Scientist: A leucine flanked by two phenylalanines stands out at this site on the polyhydroxyalkanoic acid system protein from Burkholderiales.

The target sequence is: MTDIRITRSHGLPPEQARSAAQKMADRMVSEFDMKTQWNGDVLAFERSGVSGTLALRENEAQVEVKLDFLFKAFASTLEEKIARNMDKAFGIPA

The starting antibody Fv is: VH: EVQLVQSGAEVKKPGSSVKVSCKASGGSLEYLLISWVRQAPGQGLEWMGVININDGDANYAQKFQGRVTITADESTSTAYMELSSLRSEDTAVYYCARIYLLLEELSKTFYWGQGTLVTVSS VL: NFMLTQPHSVSESPGKTVTISCTRSSGSIGINYIQWYQQRPGSAPTTVIYDNNKRPSGVPDRFSGSIDSSSNSASLTISGLKTEDEADYYCQSYDSSVDEMVFGGGTKLTVL

Structure prediction before any mutation:
């Protein structure tokens, strides 16, 4: 059951897409104390009350986030923030 | 500053109901989550449930399912807890606690109301 | 559905350091962050630690929180004990899997 789902097309080569995702992961660790782990082309991330994945595909990146009852109040605001960070990281114009 | 103000003490007879209010003010009033916690004399803290005032969605402790109803009035930033079929064991101080969400940290911190003593006696 | 277990009481002399434990019965202590509340007699609880180890504004730095995966527990440590620290202390977590709040049974701290 996913509270947030964001899909974006990108034009990055695989190496650059991986680097963009890694940059987002590093911010998640430093800003939110998240644990992150790669499993193939899927980056899992989690902390108390918030978990999800960033999946890299050939021309596409997809984020899915699950929130506990308490953090669901943030869902809309968090979705907007994640979408903007994805657009910046993958070079997608506003 | 964040404040929670609860309604005054009540004396109730067994078999009746009580409704306690909790008005929030100060800080951001977005994402207003109010938890209800009670404490019987000499005992620990016991969770009853939580409500999001902004959409009225509530979640209840299993122990209190069927006896507690938590509601909200978003226009006054007020939550209500109603406990039915009161028994002497329900004599307690009833606290509301605001779960204050901090988006920049994805953190939760708590602010507590002053408590409402409910005494159930015949 | 996990429980949090605390000792019933602890005591220590002024100026010393005390640690209050909070042991999680199932699942890892690190999965659901721990809060700590102080409750003086006749008063509402107040938050002294949130998210395992963070202090709200106004809480002295002699209060600290930690978790330990090997004992599957959280700890509240109070250094430089003062008589004003005499209170009941509760740990609390939120079970995100079933959306239920969990409190420890509480620990009475006596400062002798």
């Amino acid at each position: 059951m996913t509270d947030i789902r964001i899909t974006r097309s990108h034009g990055l080569p695989p190496e650059q897409a991986r680097s963009a995702a890694q940059k987002m992961a590093d911010r998640m660790v430093s800003e939110f104390d998240m644990k992150t782990q790669w499993n193939g082309d899927v980056l899992a991330f989690e902390r108390s009350g918030v978990s999800g994945t960033l999946a890299l595909r050939e021309n596409e990146a997809q984020v899915e986030v699950k929130l506990d009852f308490l953090f669901k109040a943030f869902a809309s605001t968090l979705e907007e923030k994640i979408a903007r960070n994805m657009d910046k990281a993958f070079g997608i114009p506003a | 500053e964040v404040q929670l103000v609860q309604s005054g003490a009540e004396v109730k007879k067994p078999g009746s109901s009580v409704k306690v209010s909790c008005k929030a003010s100060g800080g951001s009033l977005e994402y207003l989550l109010i938890s209800w916690v009670r404490q019987a004399p000499g005992q620990g803290l016991e969770w009853m449930g939580v409500i999001n005032i902004n959409d009225g969605d509530a979640n209840y402790a299993q122990k209190f399912q069927g006896r507690v109803t938590i509601t909200a009035d978003e226009s006054t930033s007020t939550a209500y807890m109603e406990l039915s079929s009161l028994r002497s064991e329900d004599t307690a101080v009833y606290y509301c606690a605001r779960i204050y969400l901090l988006l920049e940290e994805l953190s939760k911190t708590f602010y507590w109301g002053q408590g409402t003593l409910v005494t159930v006696s015949s | 559905n996990f429980m949090l277990t605390q000792p019933h009481s602890v005591s220590e002399s002024p100026g010393k350091t005390v640690t209050i434990s909070c042991t999680r019965s199932s699942g890892s202590i690190g999965i659901n962050y721990i809060q700590w509340y102080q409750q003086r007699p006749g008063s509402a609880p107040t938050t002294v630690i949130y998210d395992n180890n963070k202090r709200p504004s106004g809480v002295p730095d002699r209060f600290s929180g930690s978790i330990d995966s090997s004992s599957n527990s959280a700890s509240l440590t109070i250094s430089g004990l003062k008589t004003e620290d005499e209170a009941d202390y509760y740990c609390q977590s939120y079970d995100s899997s079933v959306d239920e709040m969990v409190f420890g049974g509480g620990t009475k701290l006596t400062v002798l």

How do they meet?

Colleague: All structures and outcomes here are computed, with nothing measured in an assay. That leucine is L70, and the Fv covers it along with F69, F71 and F74, bordered by polar R47, S48, D68 and T77. Antibody residues carry VH or VL, and the rest are the target's. Numbering runs sequentially along each chain, without an antibody scheme. Each mutant is compared with the template, the best design so far.

Scientist: What do VH N52V, VH D57L and VL I31H do?

Colleague: Predicted binding is greatly reduced. The valine packs against A73, which the asparagine only grazes, while the other two keep similar contacts with F69 and S48. Elsewhere, VL S96 loses its hydrogen bond to D68, but the contacts hardly explain so large a drop.

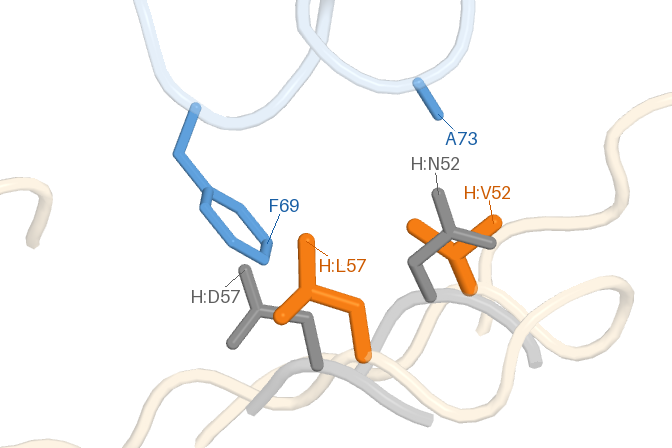
VH D57L and VH N52V are shown near F69 and A73, with old side chains gray, new ones orange and target residues blue. Dashes in these pictures mark polar contacts in a single prediction; a bond that most other predictions lack is treated as absent in the text.

Scientist: And VH Y31L with VH K108V?

Colleague: That mutant is inferior by the score. VH 31 keeps A73 but loses F74 and its hydrogen bond to T77. VH 108 gives up a salt bridge to D68 and packing against L70 and F71, probably because valine is too short. Either substitution could be responsible.

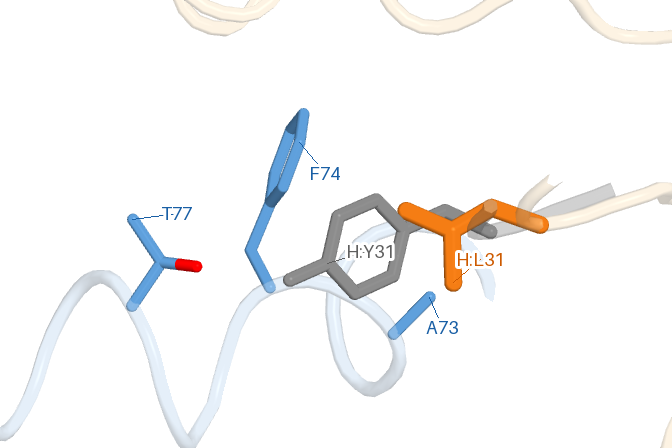
VH Y31L is shown with target A73, F74 and T77.

Scientist: How about VH S28N and VH Y31H?

Colleague: Predicted binding is essentially unchanged, so the template stays. VH 28 makes no lasting contact either way. Histidine preserves the packing on A73 and F74 and hydrogen bonds to the A73 backbone instead of T77, so one polar ring seems able to replace another.

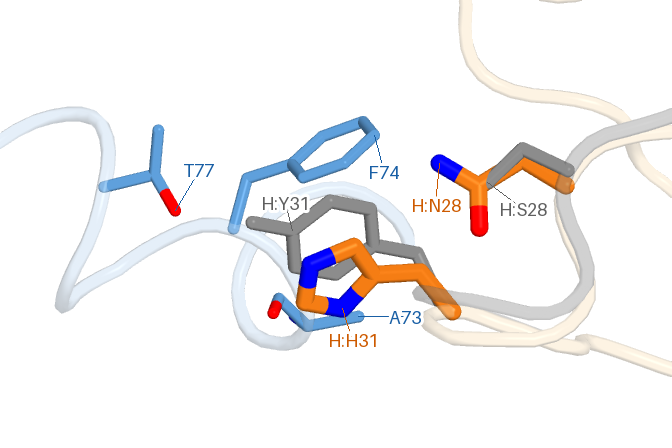
VH Y31H and VH S28N appear with target A73, F74 and T77.

Scientist: What about VH A58M, VH E105F and VL Y94M?

Colleague: By the score, it is inferior. VH 58 still only brushes F69, and VH 105 bonds to R47 through its backbone with either side chain. VL 94 keeps L70 but loses D68, as does nearby VL S96, suggesting the tyrosine supports that edge.

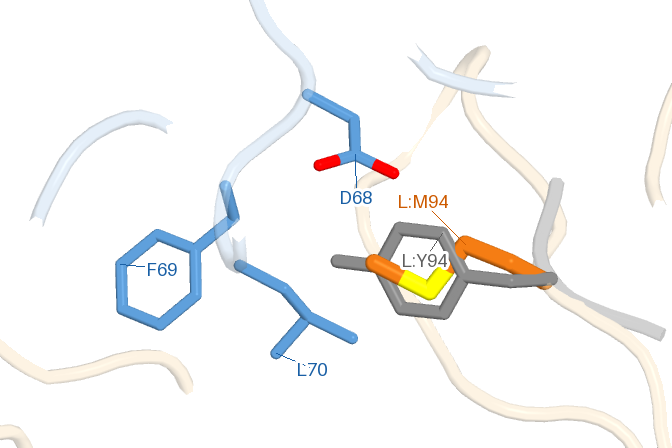
VL Y94M is shown with target D68, F69 and L70.

Scientist: Suppose we combine VH Y31M, VH S107Y and VL Y33W?

Colleague: Predicted binding is sharply reduced. Methionine lacks the hydroxyl for bonding to T77, VH 107 loses its faint contact with R47 and F71, and tryptophan holds S48 but not R47. These losses may add up.

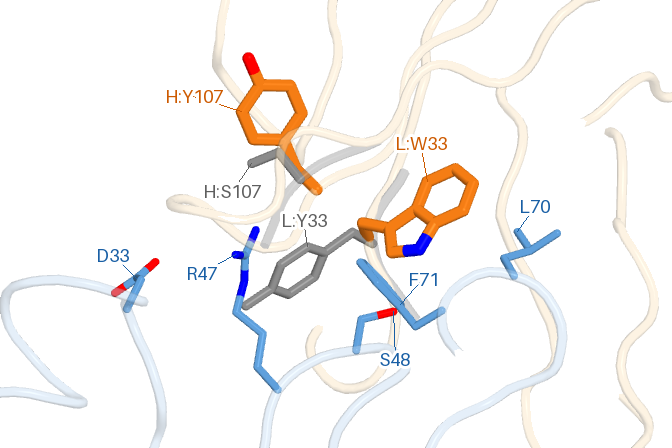
VL Y33W and VH S107Y appear with target R47, S48 and F71.

Scientist: And VH L33V, VH L106Y and VL Y33S?

Colleague: This mutant is far inferior by the score. In the template, VH L33 meets L70, VH L106 lies against F32, R47 and F71, and VL Y33 covers R47 and S48. The mutant cannot be placed reliably on the target, so crowding by the tyrosine or gaps left by the smaller residues are only guesses.

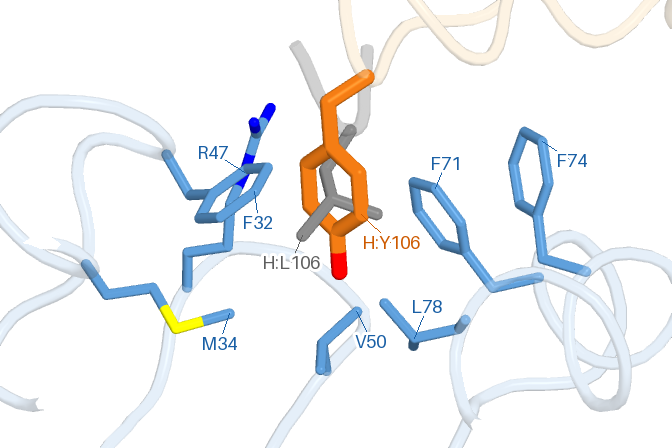
VH L106Y is shown among target F32, R47, V50 and F71.

Scientist: What do VH E30K and VH K108L do?

Colleague: Predicted binding is greatly improved, and this becomes the template. VH 108 gives up the D68 salt bridge but keeps L70 and F71 and adds F74. VH L33 also gains F74 as VH L103 loses it, and VH L106 reaches V50. Leucine plausibly suits this oily patch better than a charge does. VH 30 has no steady contact before or after, though its charge reversal may contribute.

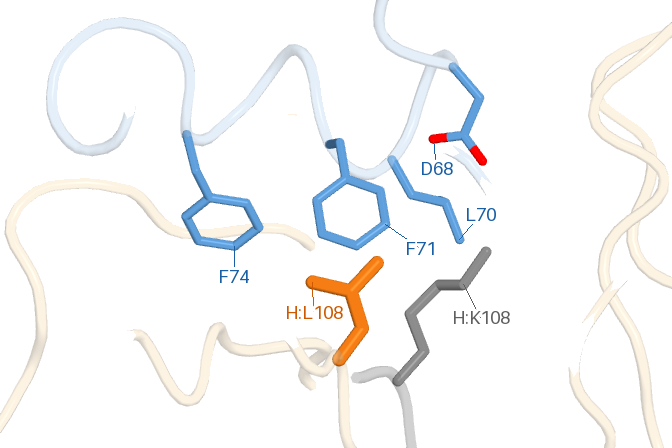
VH K108L is shown with target D68, L70, F71 and F74.

Scientist: How does VH D57G with VL N32D fare?

Colleague: It is about level by the score and isn't kept. Glycine loses most of the F69 contact. The new aspartate hydrogen bonds to S48, while VL Y33 loses its backbone bond there, so gains and losses may cancel.

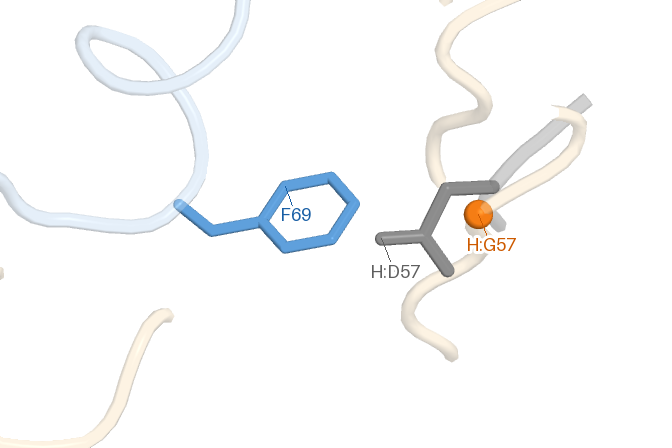
VH D57G appears beside target F69.

Scientist: What about VH Y31H, VH L32V and VH F110Y?

Colleague: The mutant is superior by the score, and all three enter the template. Where tyrosine packs on F74 and S76, histidine keeps F74 and hydrogen bonds to T77 and the A73 backbone. VH K30 now bonds to T77 and forms a salt bridge with E80. VH V32 has no steady contact, and VH Y110 just grazes L70. The polar network may explain the gain, and its reliance on VH K30 would fit the earlier neutral histidine mutant, but no substitution is isolated.

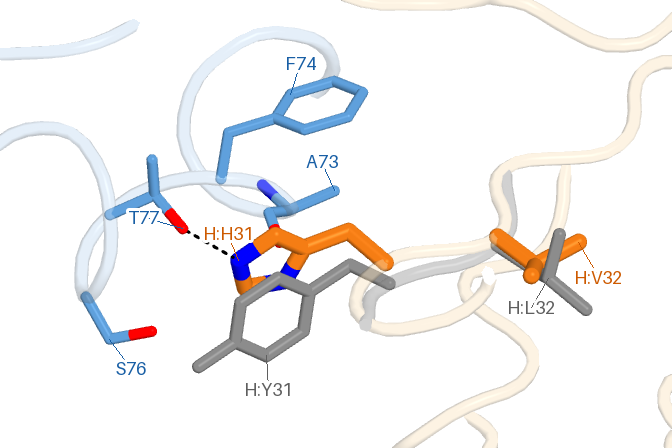
VH Y31H and VH L32V appear with target A73, F74, S76 and T77.

Scientist: And VH L103G, VL Y33F and VL D99E?

Colleague: Predicted binding is much reduced. Glycine abandons T77 and K81. Phenylalanine keeps R47 but has no hydroxyl for D33, and it loses S48 too. Glutamate retains the bond to the F69 backbone without the packing. VH K30 also loses its partners, so the damage looks widespread.

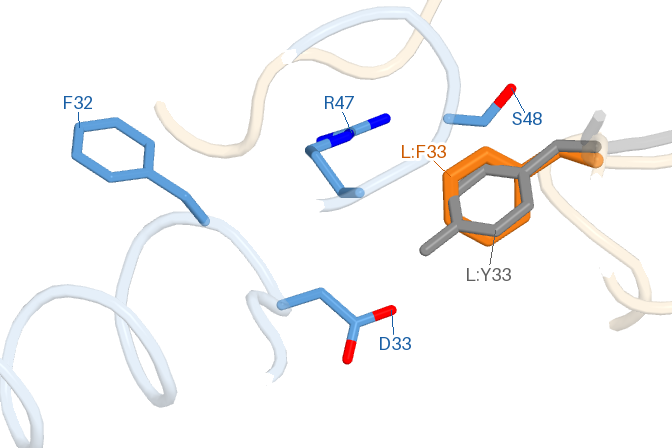
VL Y33F is shown with target F32, D33, R47 and S48.

Scientist: What happens with VH I99W and VL S96K?

Colleague: The pair is inferior by the score. Tryptophan packs on L70 just as isoleucine does, and lysine loses the serine's contact with D68 instead of pairing with its charge. VH L33 comes off F74, perhaps because the bulky ring disturbs its neighbors.

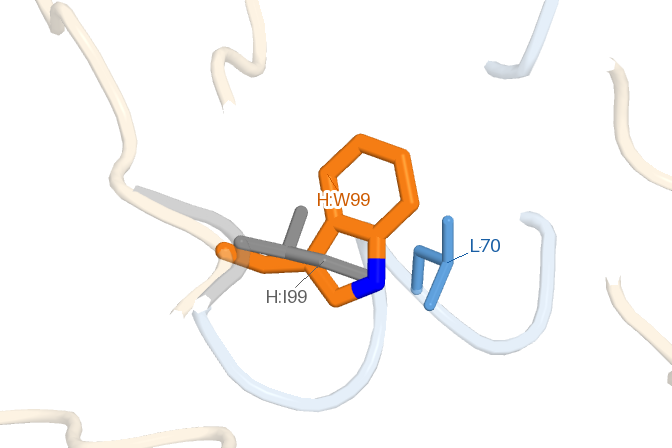
VH I99W appears beside target L70.

Scientist: How about VH K30E with VH L101G?

Colleague: Predicted binding is reduced. Glutamate loses the lysine's bonds to T77 and E80, and E80 may repel it. Glycine, lacking a side chain, scarcely reaches F74. Either loss could matter.

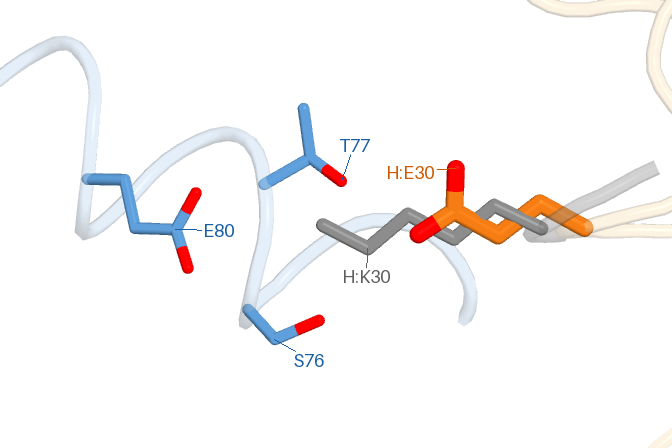
VH K30E is shown with target S76, T77 and E80.

Scientist: And VH L103F with VL N32H?

Colleague: By the score, that is inferior. Phenylalanine adds F74 and L78 to the leucine's T77 and K81, and histidine gains a hydrogen bond to S48. However, VH L33 and VH L108 lose F74, and VL D51 loses its salt bridge to R47. The new contacts may displace more useful ones.

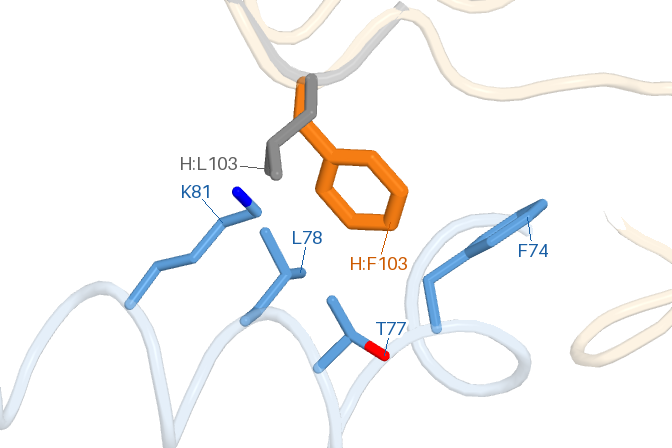
VH L103F is shown with target F74, T77, L78 and K81.

Scientist: What do VH L101N, VH L108Q and VL D99L give?

Colleague: They give reduced predicted binding. Asparagine still meets F74, glutamine trades packing on L70 for a bond to its backbone, and VL 99 leaves F69 for D68. The antibody shifts, and VH K30 loses T77 and E80. Polar amides probably suit the hydrophobic patch poorly.

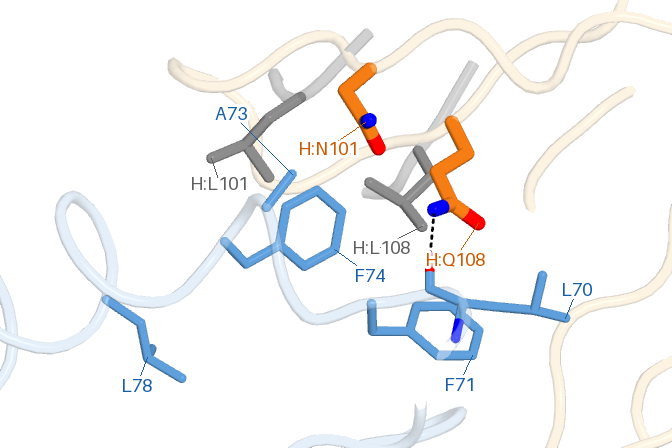
VH L108Q and VH L101N appear with target L70, F71 and F74.

Scientist: Suppose the substitutions are VH H31Y, VH L101P and VH L108F?

Colleague: The result is far inferior by the score. Tyrosine rests on K72 and A73 without the histidine's hydrogen bonds, and the VH K30 bonds go too. Proline still touches F74, and phenylalanine keeps the partners of VH L108. Proline may distort the loop, though the contacts don't establish that.

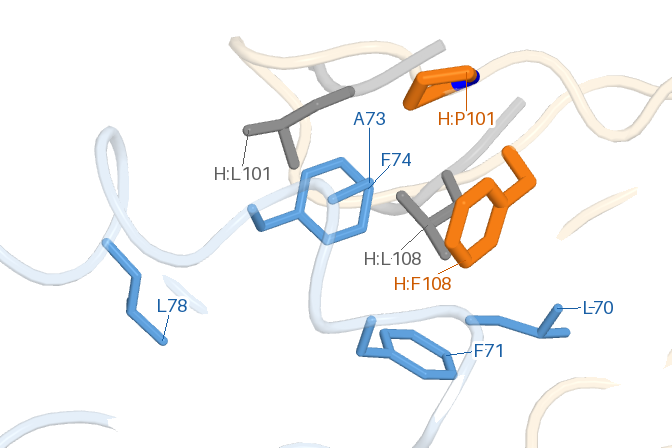
VH L108F and VH L101P appear with target L70, F71, A73 and F74.

Scientist: What about VH H31Y, VH L101I and VH L103E?

Colleague: Predicted binding is reduced. Tyrosine bonds to T77 but not the A73 backbone, isoleucine keeps F74, and glutamate leaves T77 and K81 for F74. A charge against that ring may be costly, as may the loss of the salt bridge from VH K30 to E80.

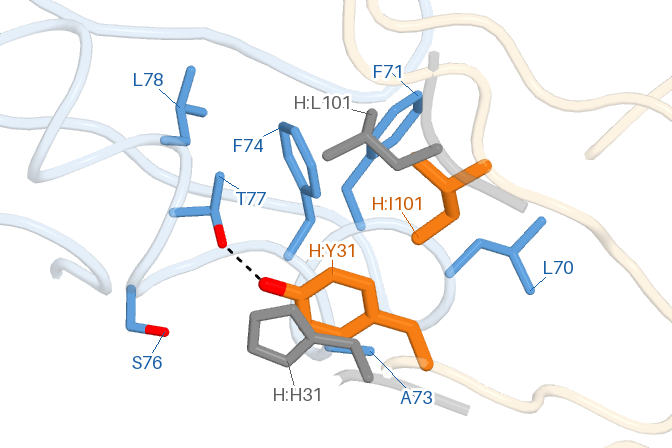
VH H31Y and VH L101I appear with target A73, F74 and T77.

Scientist: And VH L101I with VL Y33L?

Colleague: By the score, it is far inferior. Isoleucine adds F71 and L78 to F74, whereas VL 33 loses R47 and its hydrogen bonds to D33 and S48, merely packing on the latter. The tyrosine looks important, since every mutant replacing it drops steeply, though none changes it alone.

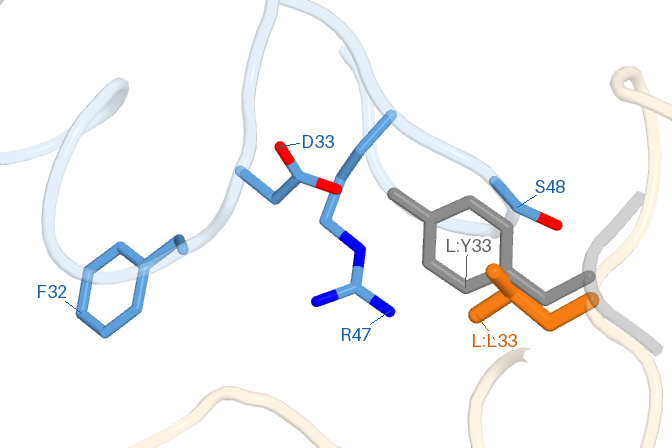
VL Y33L is shown with target F32, D33, R47 and S48.

Scientist: Which design is best overall?

Colleague: The template carrying VH E30K, Y31H, L32V, K108L and F110Y. Its predicted binding is greatly improved over the start, and its interface is modelled with confidence.

Its sequence is: VH: EVQLVQSGAEVKKPGSSVKVSCKASGGSLKHVLISWVRQAPGQGLEWMGVININDGDANYAQKFQGRVTITADESTSTAYMELSSLRSEDTAVYYCARIYLLLEELSLTYYWGQGTLVTVSS VL: NFMLTQPHSVSESPGKTVTISCTRSSGSIGINYIQWYQQRPGSAPTTVIYDNNKRPSGVPDRFSGSIDSSSNSASLTISGLKTEDEADYYCQSYDSSVDEMVFGGGTKLTVL

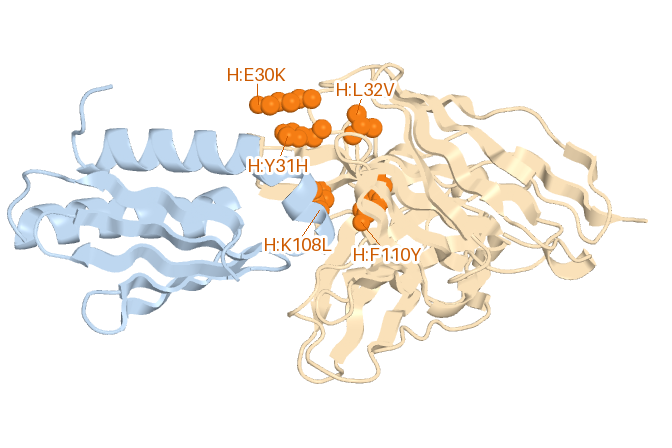
The whole complex shows the target in pale blue and the binder in pale orange, with side chains changed from the start as orange spheres.

Scientist: So what does this target want from a binder?

Colleague: The predictions favor a nonpolar center over L70, F71 and F74, made of leucines at VH 33, 101, 106 and 108 and isoleucine at VH 99, with VH L103 alongside on T77 and K81. On one rim they favor a positive VH K30 facing E80, with VH H31 bonding to A73 and T77. Elsewhere they favor tyrosines, at VL 33 for D33, R47 and S48 and at VL 94 for D68 and L70.

Since the substitutions come in groups, the warnings are inferences. Avoid replacing VL Y33, putting polar groups or large rings in the center, or trimming its leucines to glycine or valine. A salt bridge to D68 appears dispensable, and an added contact need not improve predicted binding when the neighbors lose theirs.